Interviewer: The target is a nitroreductase family deazaflavin-dependent oxidoreductase from Actinomycetes.

Target sequence: MNVFRAANGYVVALTYGPDADWVKNVLAAGGCQIETRGQVVRTTQPRLVHDERRTSMPFGVRQILSVAGVTEFLFLDRVS

Starting minibinder: MVLIDADRDREAARRRARRALRRGEFVLVIANSREEAEDFRDFPGHRSVADLGDGRFAAAFSTRPFDPEDLPAENLASLARALLRKLQ

The predicted pose of the binder on its target:
């Protein structure tokens, strides 16, 4: 899972698209636990964002995702 | 971004990578062994090498400022797989 840090939580690049079952499950549940960078974190307020310019992604990552055709992201706020 | 397939002439691949880095481009190298991917490790701006799980390895390079926590090996592997899937 492509998990990136953001100001108030995390952003997941949806390399399998927004219709993947796990994405639907997170949206229905109102959050999830994510293991990232050696930590397990709880999240809330999941929301899909279409972003053709991939503005939430760091340099390098943005370019890879552009070639891969990824424009959909899942934003999550950190609970703890 | 420049994608380099290290299967071919390794010295030509290294020259292409060096030229792209001088232009400020992001470089992704796909290699058929960890040794080949690590052979690029001495380039300026080396980030990490990731095992793709299919016998291939990916290495990322950039001369632009970069937070190492932005591209841990697990993220690099996932991104490289997504890119290669698209190009097939």
């Amino acid at each position: 899972m492509n998990v990136f840090r953001a100001a108030n939580g995390y952003v997941v690049a949806l390399t399998y698209g927004p219709d993947a079952d796990w994405v639907k499950n997170v949206l229905a549940a109102g959050g999830c636990q994510i293991e990232t960078r050696g930590q397990v974190v709880r999240t809330t307020q999941p929301r899909l964002v279409h972003d053709e310019r991939r503005t939430s992604m760091p340099f390098g990552v943005r370019q890879i995702l552009s070639v891969a055709g990824v424009t959909e992201f899942l934003f999550l706020d950190r609970v703890s | 971004m420049v994608l380099i397939d290290a299967d071919r002439d390794r010295e030509a691949a290294r020259r292409r990578a060096r030229r792209a880095l001088r232009r400020g481009e992001f470089v992704l190298v796909i290699a058929n062994s960890r040794e080949e991917a690590e052979d690029f490790r001495d380039f300026p701006g080396h980030r990490s090498v990731a095992d793709l799980g299919d016998g291939r390895f990916a290495a990322a390079f950039s001369t632009r400022p970069f937070d190492p926590e932005d591209l841990p090996a697990e993220n690099l592997a996932s991104l490289a797989r997504a890119l290669l899937r698209k190009l097939q």

Designer: Every structure and binding effect here is a computed prediction, not a measurement.

Interviewer: Take the binder mutations F66Y, L79M, A82L and L83I. Phe66 grazes target Phe59, while in the binder's third helix Leu79 packs against target Asn2, Val61, Ile64 and Leu65, Ala82 against Thr15, and Leu83 against Ile64 and Val67. Does binding improve?

Designer: No, predicted binding declines, so the starting design remains the incumbent. Leu82 adds target Ala68, but Met79 loses Val61 and binder Arg85 stops packing on Tyr16. Flexible methionine may fit this hydrophobic patch less snugly.

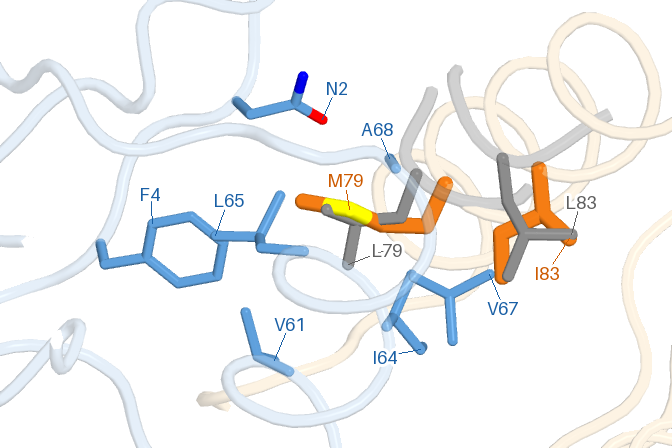
L79M and L83I near target Val61, Ile64, Leu65 and Val67, with old side chains gray, new ones orange and target residues blue. In every panel, a dashed line is a polar contact in that particular model; the discussion ignores those that don't recur across predictions.

Interviewer: What do R64Y, E69Q, E74D and L79F do to affinity? Besides replacing Leu79, they change Arg64, resting on target Phe59; Glu69, salt-bridged to target Arg5 and hydrogen-bonded to Arg37; and Glu74, brushing target Thr36 and Arg37.

Designer: They lower predicted affinity sharply, leaving no reliable pose. Phenylalanine may be too bulky at 79, though any of the mutations could contribute.

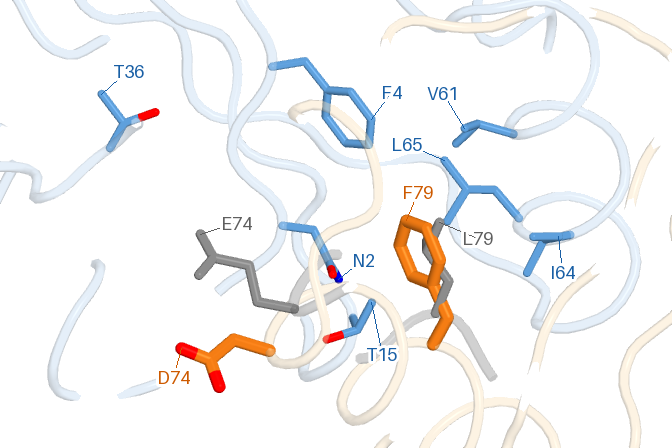
L79F and E74D with target Thr36, Val61, Ile64 and Leu65.

Interviewer: Would D67G, E69W, L71F and S78N make a stronger or weaker candidate? Asp67 and Glu69 pair with target Arg5, Leu71 skims target Val61, and Ser78 hydrogen-bonds to target Asn2.

Designer: Neither; it is predicted to be equivalent, so the incumbent stays. The salt bridges and Ser78's hydrogen bond go, while Trp69 lies against target Arg5 and Arg37, and Phe71 against Val61. New packing may offset the polar losses.

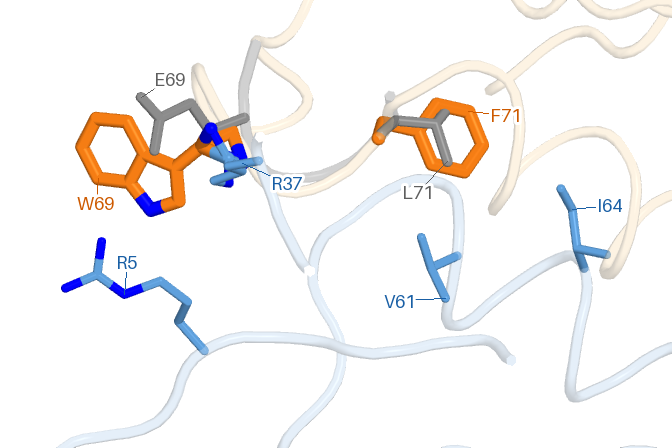
E69W and L71F with target Arg5, Arg37 and Val61.

Interviewer: Do E25F, E74L, N75F and S78P favour or disfavour binding? Glu25 and Glu74 only brush the target, while Asn75 hydrogen-bonds to its Val3 backbone and Ser78 to its Asn2.

Designer: They strongly disfavour it in the model, and no trustworthy complex emerges. Neither replacement at 75 or 78 can make those side-chain bonds, and proline may distort the helix.

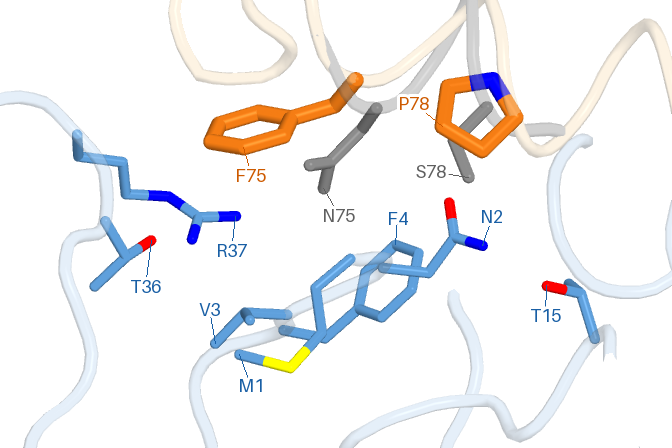
N75F and S78P, laid onto the earlier design's pose, near target Asn2, Val3 and Phe4.

Interviewer: Is binding better with R64V, L79A and K86L? Arg64 leans on target Phe59, Leu79 fills the hydrophobic patch, and Lys86 meets target Ala68.

Designer: No, predicted binding falls steeply, and the placement is uncertain. Alanine is probably too short to cover the patch, although its effect isn't isolated.

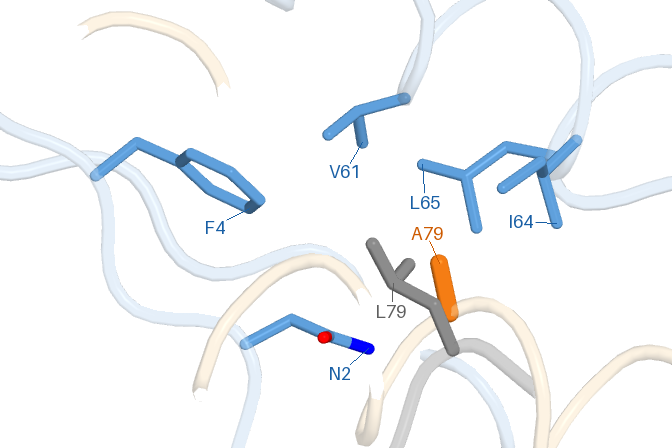
L79A with target Val61, Ile64 and Leu65.

Interviewer: How do S62Y, D67Y and E69A affect affinity? Ser62 touches target Phe59, and both acids pair with target Arg5.

Designer: They lower it, by prediction. Tyr67 finds target Pro58, but Tyr62 and Ala69 hold nothing steadily. Binder Phe26 also loses target Phe59, and Leu83 loses target Ile64. Perhaps too little new packing makes up for the losses this time.

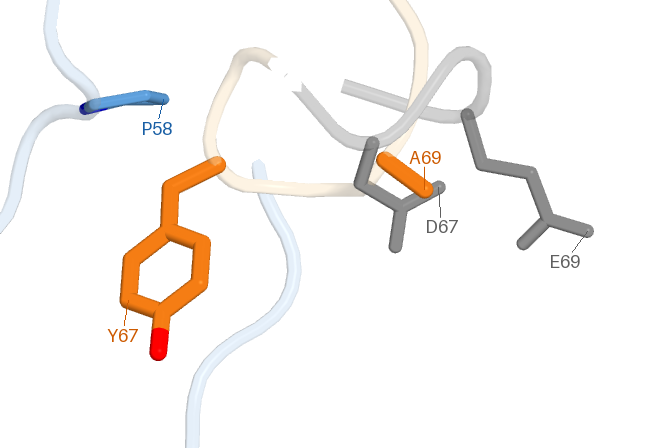
D67Y and E69A near target Pro58, with the old binder laid onto the new pose.

Interviewer: Stronger or weaker with M1S, S62E, L71F and N75Q? Met1 packs against target Gln63 and Ile64, Ser62 touches Phe59, Leu71 skims Val61, and Asn75 bonds to the Val3 backbone.

Designer: Much weaker, the model suggests, with no dependable pose. Shortening Met1 could uncover target Ile64, but the effects can't be separated.

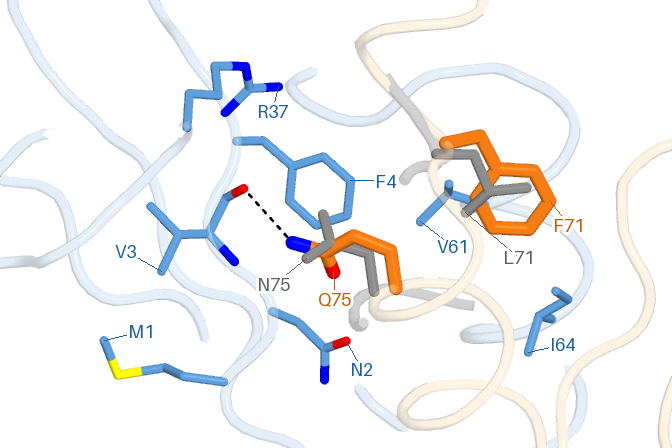
N75Q and L71F with target Val3, Phe4 and Val61.

Interviewer: What about G24F, F26Q, L83W and K86W? Gly24 grazes target Phe59, Phe26 covers target Phe59, Gly60 and Ile64, and Leu83 and Lys86 line the target helix from Ile64 to Ala68.

Designer: They heavily disfavour predicted binding, and the docking is unresolved. Glutamine puts a polar group against a greasy surface, and the tryptophans may crowd the helices.

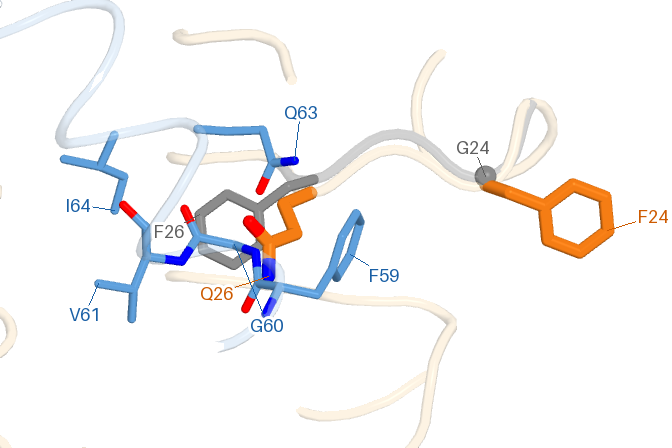
F26Q and G24F, laid onto the earlier design's pose, near target Phe59, Gly60 and Ile64.

Interviewer: Do D70Y, N75A and L83I improve on the incumbent? Asp70 rests on target Pro58, Asn75 bonds to the Val3 backbone, and Leu83 touches Ile64 and Val67.

Designer: No, computed binding drops greatly, without a credible pose. Ile83 keeps its contacts in the first variant, so I suspect the lost amide at 75 or the bulk at 70.

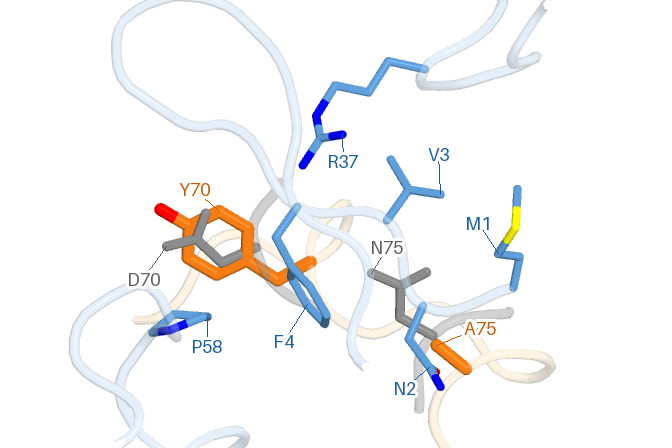
D70Y and N75A with target Val3, Arg37 and Pro58.

Interviewer: What do N32S, H46T, V49P and P72S do to affinity? All sit in binder loops. Pro72 brushes target Arg37, and the others have no lasting contact.

Designer: They raise predicted affinity greatly, making this the incumbent. None of the new residues holds the target, but the binder's acidic loop rearranges. Asp67 and Glu69 release target Arg5, Glu69 trades its hydrogen bond to Arg37 for packing, and Asp70 pairs with Arg37 and meets Phe4. Removing Pro72 might let the loop settle, though the contacts don't establish a cause.

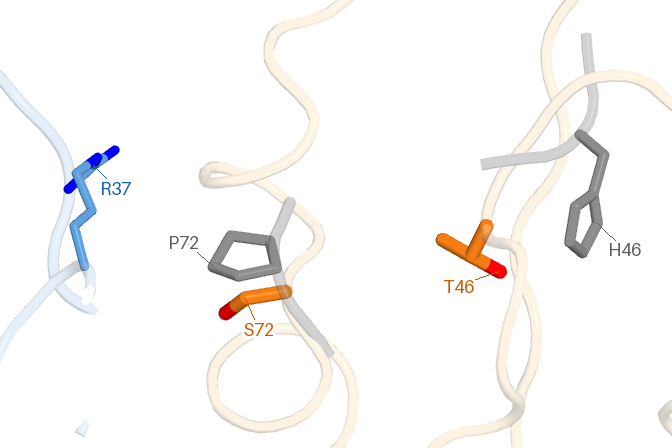
P72S and H46T with target Arg37.

Interviewer: Would I4V, E36I and L79I make that design stronger or weaker? Ile4, in the first strand, and Glu36, in the second helix, make no persistent contact. Leu79 touches target Asn2 and the hydrophobic patch.

Designer: Much stronger, it is predicted, so these are carried forward too. Ile79 keeps target Val61, Ile64 and Leu65 but leaves Asn2, where binder Asn75 and Ser78 now pack. Binder Leu28 also reaches target Ile64. Isoleucine's branching may allow closer seating, or the other mutations may help through the fold.

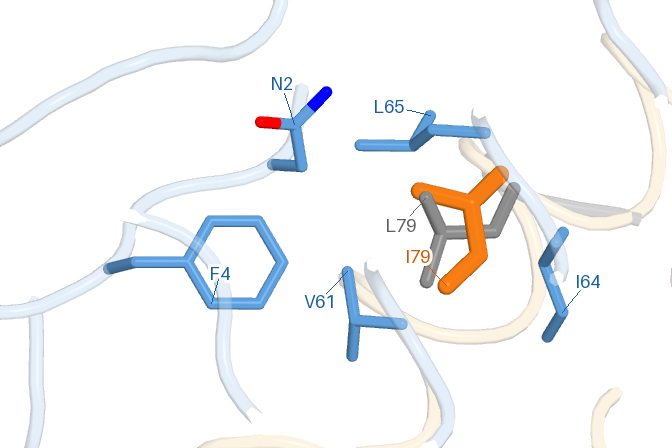
L79I with target Asn2, Val61, Ile64 and Leu65.

Interviewer: Do F26M, L71Y, L76N and R85K favour binding? Phe26 covers target Phe59, Gly60 and Ile64, while Leu71 and Leu76 skim Val61 and Ile64. Arg85 hydrogen-bonds to the target's Thr15 backbone and to Tyr16, and packs on that ring.

Designer: They markedly disfavour it in the prediction, which settles on no firm pose. Methionine lacks the flat ring, lysine offers fewer hydrogen-bonding options than arginine, and Asn76 may weaken the binder's hydrophobic packing.

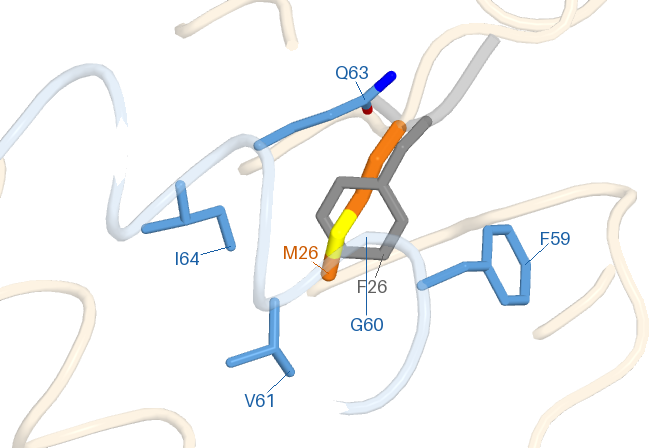
F26M with target Phe59, Gly60 and Ile64.

Interviewer: Does binding improve with L71F, L76D and I79L? The leucines lightly touch target Val61 and Ile64, and Ile79 sits on both, plus Leu65.

Designer: No, predicted binding declines severely, with no convincing complex. Phe71 and Leu79 both appear in earlier designs that dock, which points toward a charge at 76 being costly beside the hydrophobic patch.

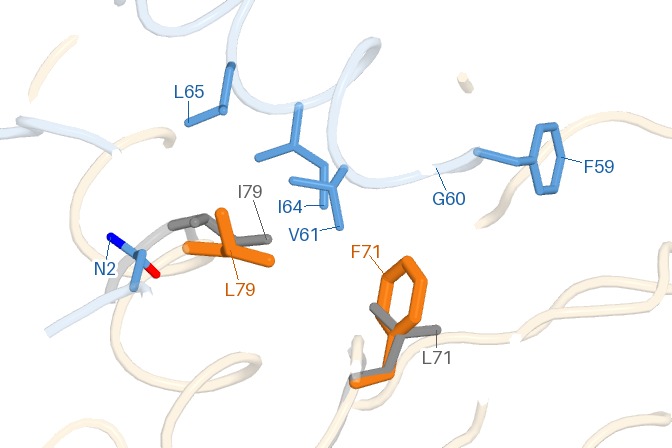
I79L and L71F with target Val61, Ile64 and Leu65.

Interviewer: And the effect on affinity of M1E, S78V and I79T? Met1 contacts target Gln63 and Ile64, Ser78 bonds to Asn2, and Ile79 covers the patch.

Designer: They lower it substantially in the model. Glu1 disengages, and Val78 packs on target Asn2 and Thr15 without a hydrogen bond. Thr79 bonds to Asn2 but loses Val61. That bond seemingly cannot repay the lost hydrophobic cover.

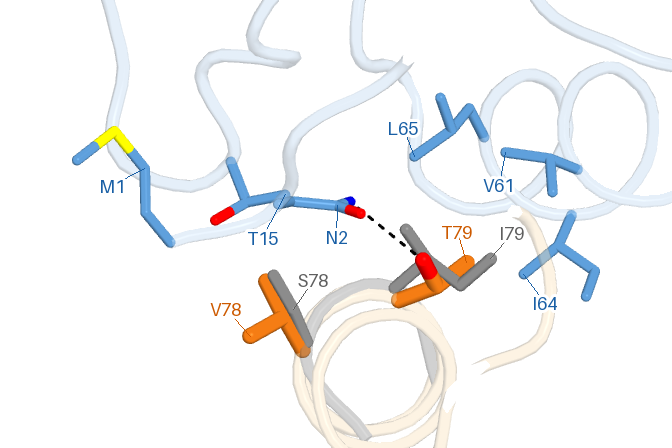
I79T and S78V with target Asn2, Thr15, Val61 and Ile64.

Interviewer: Stronger or weaker with N75Q, S78Y and I79M? Asn75 and Ser78 hold the target's N-terminal residues, Asn2 to Phe4, beside Ile79 on the patch.

Designer: Far weaker, by prediction, despite new contacts. Gln75 adds hydrogen bonds to target Asn2, Tyr78 shifts to target Met1, and Met79 spans Asn2 and the patch. Binder Leu28 loses target Ile64, so the longer side chains may prop the surfaces apart.

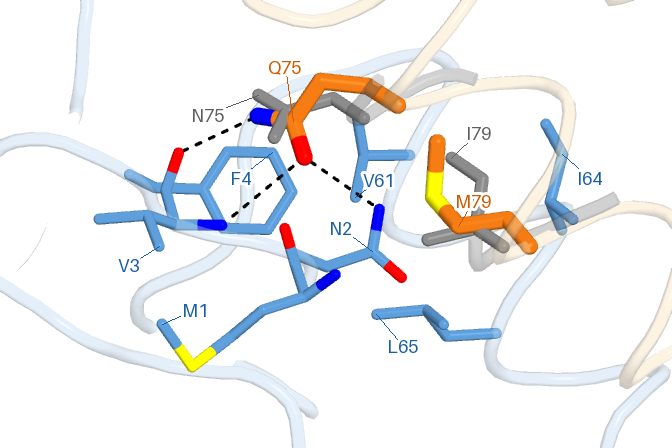
I79M and N75Q with target Asn2, Val3, Val61 and Ile64.

Interviewer: Do F26W, L28I, R85E and K86R favour or disfavour binding? Phe26 and Leu28 share target Ile64, Arg85 grips target Thr15 and Tyr16, and Lys86 touches Ala68.

Designer: They strongly disfavour computed binding, and the pose is doubtful. Glutamate cannot donate arginine's hydrogen bonds, and tryptophan may overfill the space at 26.

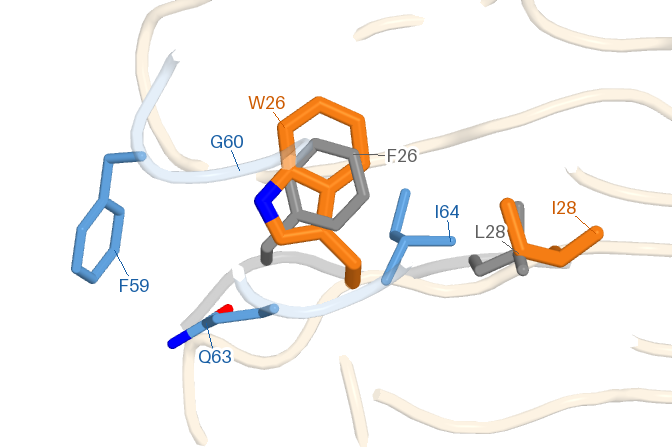
F26W and L28I with target Phe59, Gly60 and Ile64.

Interviewer: Is binding improved by R47V, S48L, N75Q and I79L? Loop residues Arg47 and Ser48 have no stable contact, Asn75 holds target Asn2 to Phe4, and Ile79 covers the patch.

Designer: No, it is expected to decline sharply. Gln75 keeps its bond to target Val3, but Leu79 takes its place against Asn2. Binder Leu28 loses target Ile64, Asp67 loses Arg37, and Ser78 stops packing on Asn2, though Glu69 regains Arg5. Every variant with Gln75 fares poorly, hinting that it is too long.

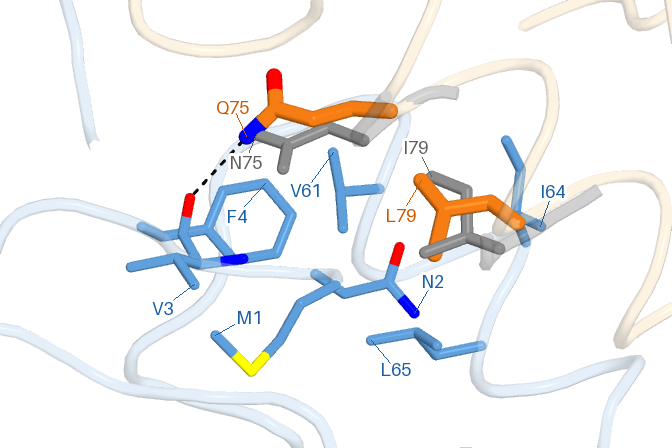
I79L and N75Q with target Asn2, Val3, Phe4 and Ile64.

Interviewer: What do R64E, L71F and I79L do to affinity? Arg64 rests on target Phe59, Leu71 skims Val61, and Ile79 covers Val61, Ile64 and Leu65.

Designer: They leave predicted affinity about unchanged, so the incumbent stays. Glu64 still packs on target Phe59, Phe71 meets Gly60 and Val61, and Leu79 adds Phe4, while binder Leu28 loses Ile64. Leucine can evidently serve at 79, which strengthens the case against Asp76 earlier.

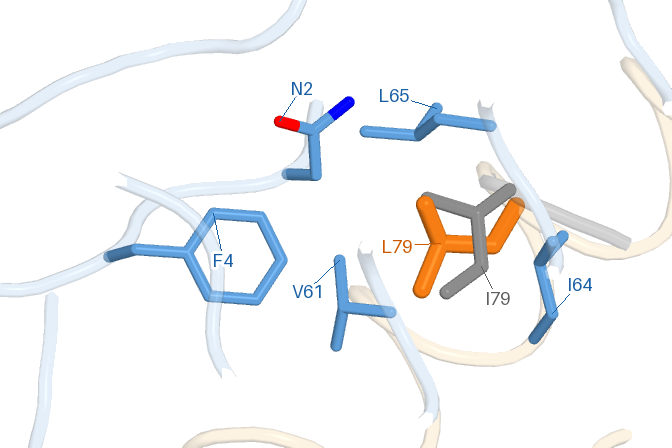
I79L with target Phe4, Val61, Ile64 and Leu65.

Interviewer: Which design is best overall?

Designer: The one carrying I4V, N32S, E36I, H46T, V49P, P72S and L79I. It is predicted to bind far better than the start, with a confidently modelled interface.

Final sequence: MVLVDADRDREAARRRARRALRRGEFVLVIASSREIAEDFRDFPGTRSPADLGDGRFAAAFSTRPFDPEDLSAENLASIARALLRKLQ

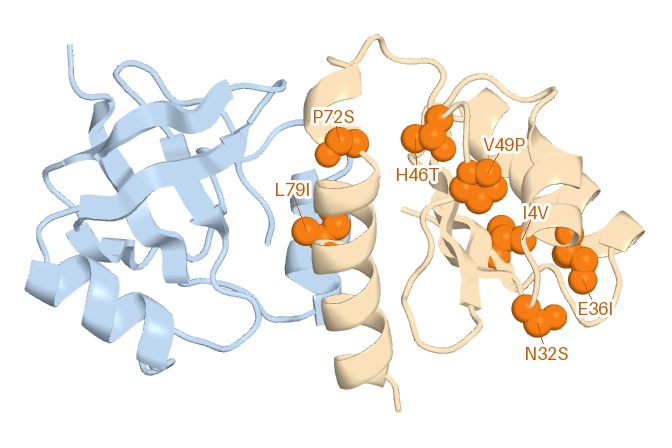
The final complex, with the target pale blue, the binder pale orange and side chains that differ from the start as orange spheres.

Interviewer: What does this target want from a binder?

Designer: The predictions favour close hydrophobic cover of target Phe59, Val61, Ile64, Leu65 and Val67. The binder supplies it with aromatic Phe26, aliphatic Met1, Leu28 and Leu83, and isoleucine or leucine at 79. They also favour compact polar Asn75 and Ser78 against the target's N-terminus, Arg85 at target Thr15 and Tyr16, and an acidic loop near target Arg37. The salt bridges to target Arg5 appear dispensable, and binder position 64 accepts either charge.

Since mutations come in groups, the cautions are inferences: avoid polar residues at 1 and 76, and small, polar or bulky ones at 79. Avoid lengthening 75 or replacing Phe26 and Arg85. Extra contacts alone don't ensure better predicted binding, and both improved variants include changes away from the interface.